# Designing a minibinder for an SCP2 domain

The target is an SCP2 domain-containing protein from Chloroflexota. Its binding site is a largely helical hydrophobic patch with charged residues around the rim.

Target sequence: MSFFSSSQQFYATARALFDQVQAEYPQAAEDVRKAKLLIRFNCTDPDAIIMINGRKKPASVTYGENRIRPEVDVDLTTDTLHYILLGELRLAKALKTKELKVHGPMRKVLAVTELFHQCQAIYPRILREQGLIL

Starting binder: DHENERERERRERQKRELYELIAYLRRLLREMKKSKSKGKDKKENKRTRDRLEELIEFLEVKLKQNEKKLRQ

The two are predicted to dock like this:
């Protein structure tokens, strides 16, 4: 029932997305790096963990379990992330329905804003390139 | 109880942080609305304003949820 059929498919899509954003918009993660932000996305259905580490130069992304303790911790399903990235689900709506949970200092949460927007801009193309939408 | 006091203190700090961030973003939005722009810059300016409005909306939901917990 979920859009992503497996953790492997989701990770492949997320990796393609982040790599392309970094290639086309190398400044997108600059706020995350300047803030030295550690942010984790705990996804379910399927299960997946993505960590963005702004304490590396350049900022790094890891896929899968790791033991680094995040400053900002985000919980959502992969469907919720999918529709947020497509712009079909507003962040405020997702918070109200508890589809999206965000924990941590809000000033650090703001540091991901530019990266998030560039991900939204590129995401539909990544889906097409992966053969997941027409 | 000490646990309840620590939680209330955390929520009060978050409340203050949220008010400050929302106020900052609203001021930035007002400054962008006063800017005169044309063509490509007008479209880019509108996208930035829309993104700021979405961020403010997100923070306002977080604030409302925090205030609800403080009343309990």
């Amino acid at each position: 029932m979920s859009f992503f059929s497996s953790s492997q498919q989701f990770y492949a899509t997320a990796r393609a997305l982040f790599d392309q954003v970094q290639a086309e918009y190398p400044q997108a993660a600059e706020d995350v790096r300047k803030a030295k932000l550690l942010i984790r996305f705990n996804c379910t259905d399927p299960d997946a963990i993505i960590m963005i580490n702004g304490r590396k130069k350049p900022a790094s992304v890891t896929y899968g379990e790791n033991r680094i303790r995040p400053e900002v911790d985000v919980d959502l399903t992969t469907d919720t992330l999918h529709y947020i990235l497509l712009g079909e689900l507003r962040l405020a709506k997702a918070l109200k329905t508890k589809e999206l949970k965000v924990h941590g200092p809000m000033r650090k949460v703001l540091a991901v804003t530019e990266l998030f927007h560039q991900c939204q801009a590129i995401y539909p193309r990544i889906l097409r390139e992966q053969g997941l939408i027409l | 109880d000490h646990e309840n006091e620590r939680e209330r203190e955390r929520r009060e700090r978050q409340k203050r942080e949220l008010y400050e961030l929302i106020a900052y973003l609203r001021r930035l939005l007002r400054e962008m609305k006063k800017s005169k722009s044309k063509g490509k810059d007008k479209k880019e300016n509108k996208r930035t304003r829309d993104r700021l409005e979405e961020l403010i909306e997100f923070l306002e939901v977080k604030l409302k949820q925090n205030e609800k917990k403080l009343r309990q």

None of these binders has been made or tested, so every structure and binding effect is a computed prediction.

The binder has 72 residues, and any residue numbered 90 or above belongs to the target. Binder helix 1 sets E17, L18 and L21 against target M106, while helix 2 lays F58, V61 and K62 around target L95. Each mutant is built on the template, the best design so far, and compared with it.

## The faces of the two helices

What does L18A/E57P do? It is predicted to impair binding severely, leaving no reliable pose. Alanine shortens a side chain that rests on target M106. Proline cannot keep E57's salt bridge to target R90 and may distort helix 2. Either mutation could be responsible.

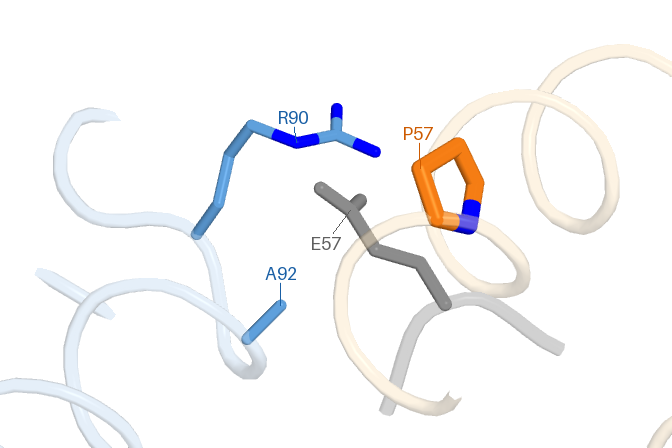
E57P overlaid on the template's pose, with the old side chain gray, the new one orange, and target R90 and A92 blue. Dashes in these pictures mark polar contacts in a single prediction; a bond that most other predictions lack is treated as absent in the text.

How does F58Y/V61E/K62F fare? The predicted loss is large, and the binder's placement becomes uncertain. All three original residues touch target L95, and K62 also hydrogen-bonds to the backbone of V102. Burying a hydroxyl and a carboxylate on this oily surface may be costly.

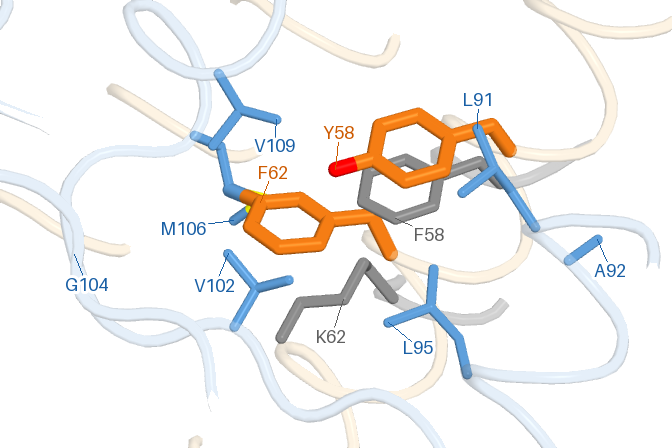
F58Y and K62F beside target L91, L95, V102, M106 and V109.

What about E17H alone? This mutant is predicted to bind far more weakly. E17 hydrogen-bonds to the target backbone at M106 and R107. Histidine probably cannot reproduce the carboxylate's hold, and no convincing complex emerges.

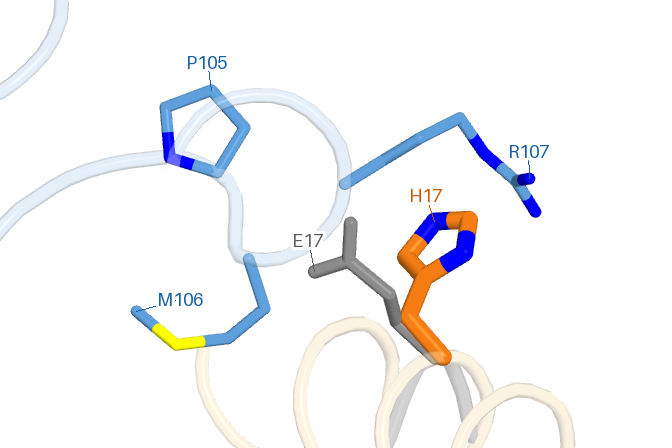
E17H laid onto the template's pose near target P105, M106 and R107.

Does L18V matter? It is predicted to be harmless, with no clear gain, so the template keeps leucine. Valine still touches target M106. Neighboring E17 loses its target contacts, and why that costs so little is unclear.

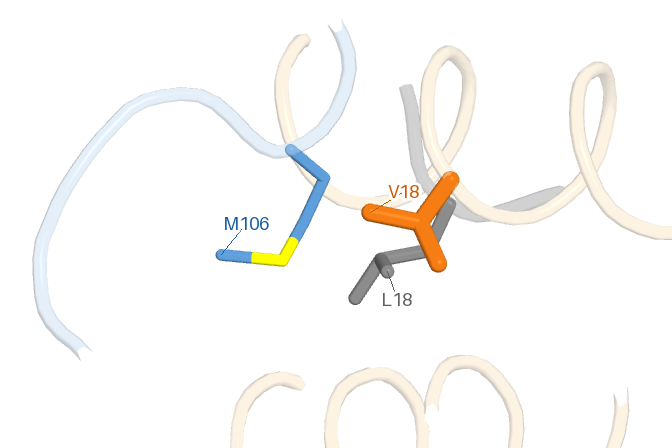
L18V next to target M106.

What follows from L55F/F58Y? The pair is predicted to destabilize the complex greatly, with no dependable pose. L55 lies against target T113, and F58 sits among L91, L95, V102 and V109. The added bulk or the tyrosine hydroxyl may fit poorly, but their effects cannot be separated.

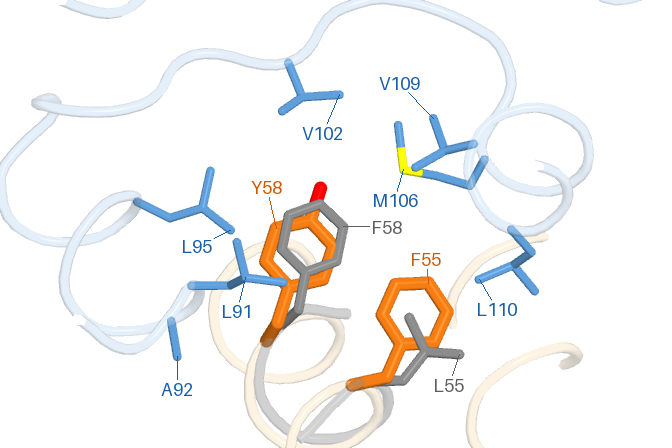
L55F and F58Y overlaid on the template's pose, facing target L91, L95, V109 and L110.

## The M106 and L110 surface and its outskirts

What is the effect of K15E? It is predicted to improve binding, and this mutant becomes the template. Neither side chain at this helix 1 position holds a target contact. A longer-range charge effect is possible, since the site is rich in lysine and arginine.

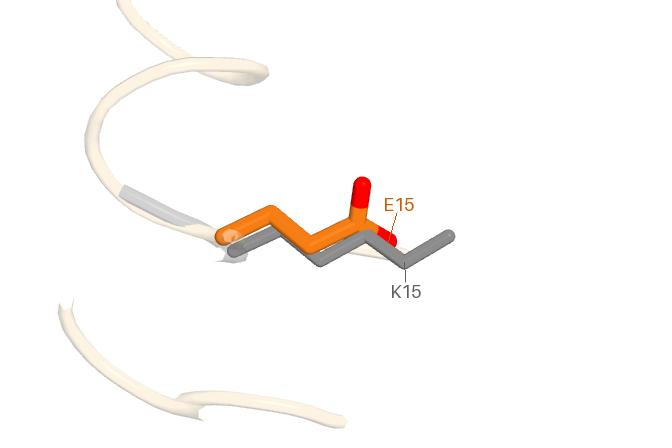
K15E, with no target residue close enough to draw.

How does L55Q/L59F compare? It is predicted to bind more weakly and is dropped. In the template both leucines touch target L110, and L59 also reaches M106. The mutant docks differently, with Q55 bonding to the backbone of M106 and F59 lying against M106 and R107. Leaving L110 may contribute to the loss.

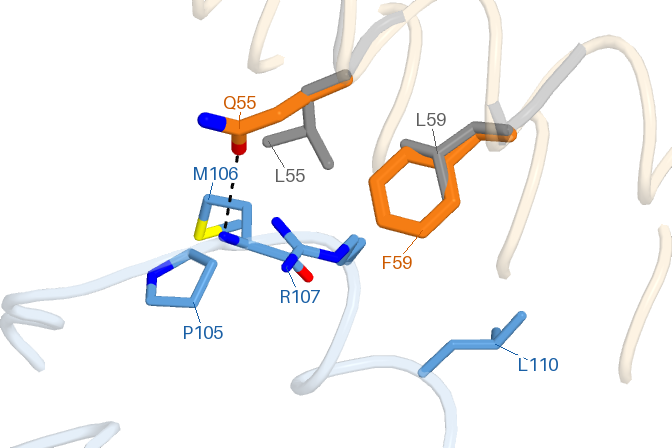
L55Q and L59F near target P105, M106, R107 and L110, with the old binder laid onto the new pose.

And R51H/L59F/R71A? This set is predicted to be very harmful, and no pose can be trusted. It alters R51's contact with target H117 and L59's with M106 and L110, while R71 has no lasting partner. No single mutation can be blamed.

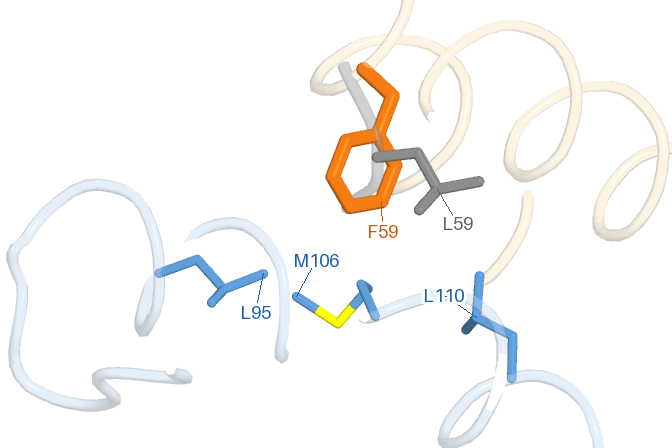
L59F with target L95, M106 and L110.

What happens with L18R/L21F/E57R? A large predicted loss follows, without a well-defined complex. Both leucines normally cover target M106, where a charge or a bulky ring may sit badly. Arginine at 57 would also turn attraction to target R90 into repulsion.

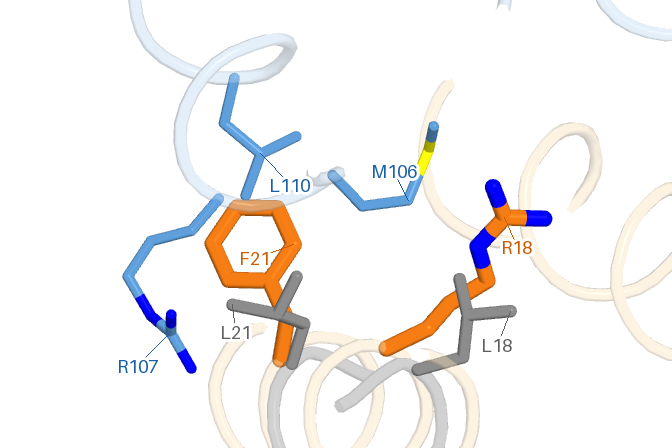
L18R and L21F superposed on the template's pose by target M106, R107 and L110.

Does R47D make a difference? It is predicted to impair binding, so the template stands. Neither residue at this helix 2 position steadily touches the target, and the contacts offer no explanation.

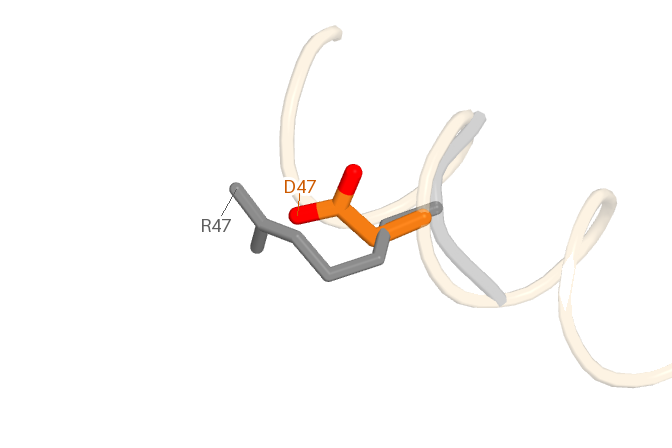
R47D, with no target residue within drawing range.

What comes of E17K/L18Y? The mutant is predicted to bind much more weakly, and its position is unresolved. In this template E17 adds a salt bridge with target R107 to its backbone bonds. Lysine would likely repel R107, and tyrosine may crowd M106, where L18 rests.

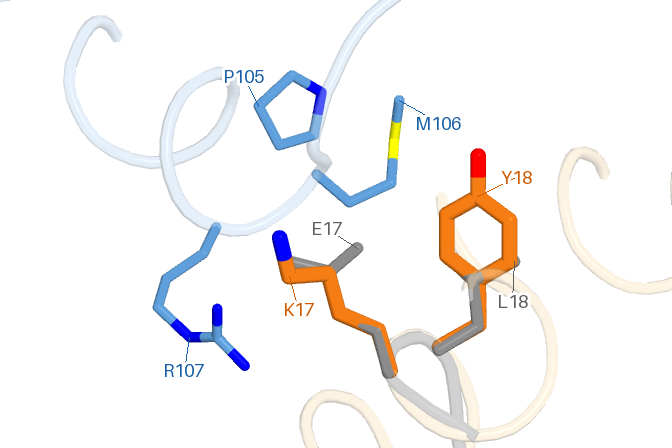
E17K and L18Y on the template's pose beside target P105, M106 and R107.

## The hydrophobic center and its polar rim

Where does R47D/L55Q/K62M lead? It is predicted to stabilize the complex, and all three mutations enter the template. Q55 keeps leucine's contact with target L110 and adds hydrogen bonds to T113 and E114. M62 gives up lysine's bond to V102 but stays against L95 and M106, plausibly a better setting for an uncharged side chain. Binder R51 also gains a salt bridge to E114. D47 still has no steady contact and is unfavorable alone, so the benefit probably comes from one or both of its companions.

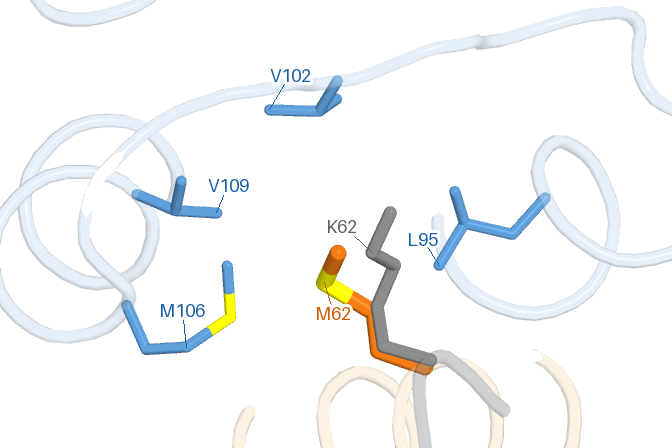
K62M among target L95, V102, M106 and V109.

How does E17R/E54K/E57T perform? It is predicted to impair binding sharply, and yields no credible pose. The mutations remove the acidic partners of target R107 (E17) and R90 (E54 and E57). Positive charges at 17 and 54 probably add repulsion.

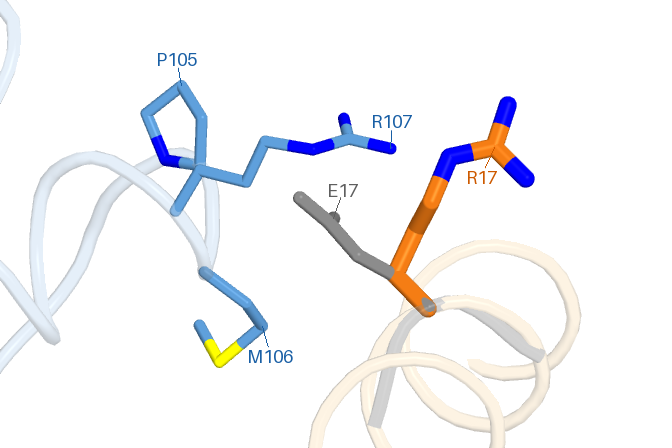
E17R overlaid on the template's pose near target P105, M106 and R107.

What does L21D/R51Q/F58M bring? The result is a heavy predicted loss, with the docking left in doubt. Aspartate puts a charge where L21 meets target M106 and R107, and glutamine cannot keep R51's salt bridge to E114. Methionine replaces the ring nestled among L91, L95, V109 and T113. Each could contribute.

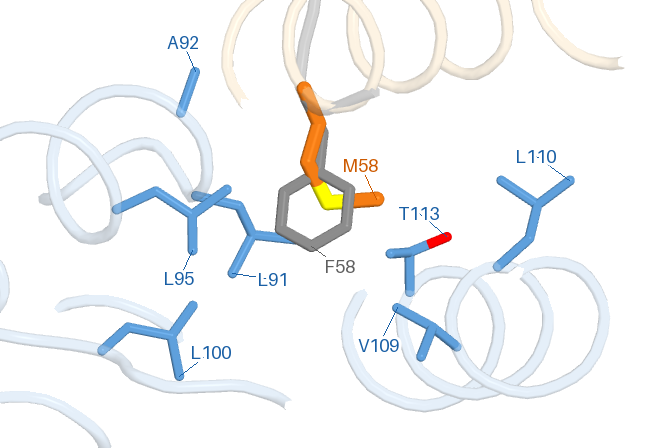
F58M laid onto the template's pose amid target L91, L95, V109 and T113.

What about E17K/L21V/L25I? This mutant is predicted to bind more weakly and is set aside. K17 and V21 lose their predecessors' hold on target M106 and R107, while position 25 trades L110 for M106. Binder Q14 and L18 also leave M106 as Y24 reaches it, suggesting that helix 1 slips along the site.

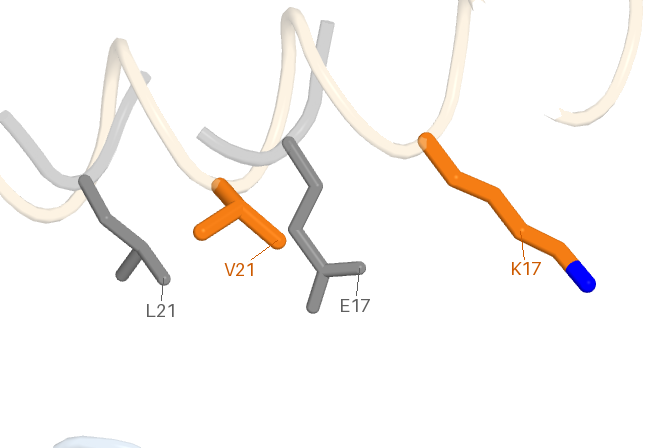
E17K and L21V with the old binder laid onto the new pose and no target residue near enough to show.

How does L59F/K64G turn out? It brings a predicted gain and becomes the template. L59 touches only target L110, whereas F59 spans M106, V109 and L110. Position 64 has no steady contact before or after. Fuller hydrophobic packing is a plausible cause, though neither mutation is isolated. Earlier mutants carrying L59F fare poorly, even with Q55, so any benefit seems to depend on the surrounding sequence.

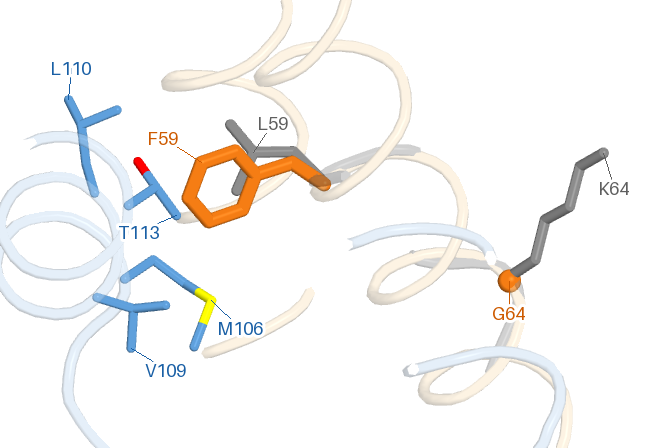
L59F and K64G with target M106, V109, L110 and T113.

Does L21I change anything? Predicted binding stays about level, and the template retains leucine. Isoleucine preserves the contacts with target M106 and L110 and adds R107, suggesting that a similarly sized hydrophobic residue serves equally well.

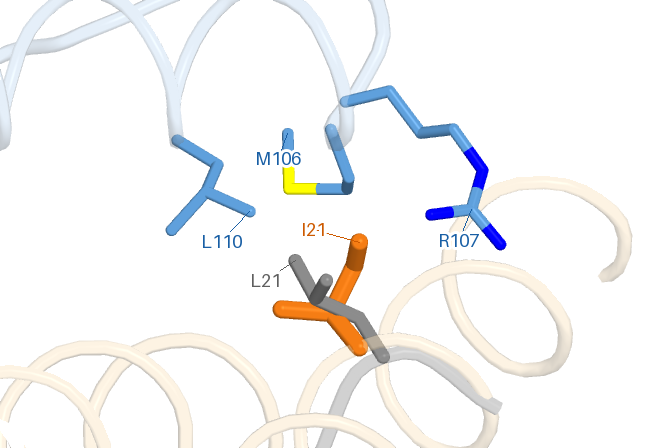
L21I against target M106, R107 and L110.

## The whole interface

The best design carries K15E/R47D/L55Q/L59F/K62M/K64G and is predicted to bind far more tightly than the starting binder.

Final sequence: DHENERERERRERQERELYELIAYLRRLLREMKKSKSKGKDKKENKDTRDRLEEQIEFFEVMLGQNEKKLRQ

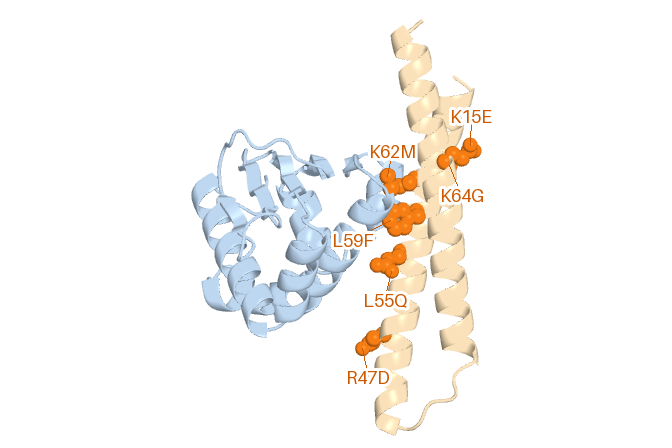
The final complex, with the target pale blue, the binder pale orange, and side chains that differ from the start as orange spheres.

The predictions favor a hydrophobic center. On helix 1, aliphatic residues at 18 and 21 cover target M106, with V18 and I21 each tolerated. On helix 2, F58, F59, V61 and M62 cover the surface formed by target L91, L95, M106, V109 and L110.

At the rim, they favor glutamate at 17 for the target backbone around M106, acids at 54 and 57 facing R90, and glutamine at 55 beside T113. Glutamate at 15 is favored without direct contact.

The predictions argue against histidine or a positive charge at 17. Combined mutants also suggest, less certainly, avoiding charges at 18, 21 and 61, replacements for F58, proline within helix 2, and basic residues opposite target R90.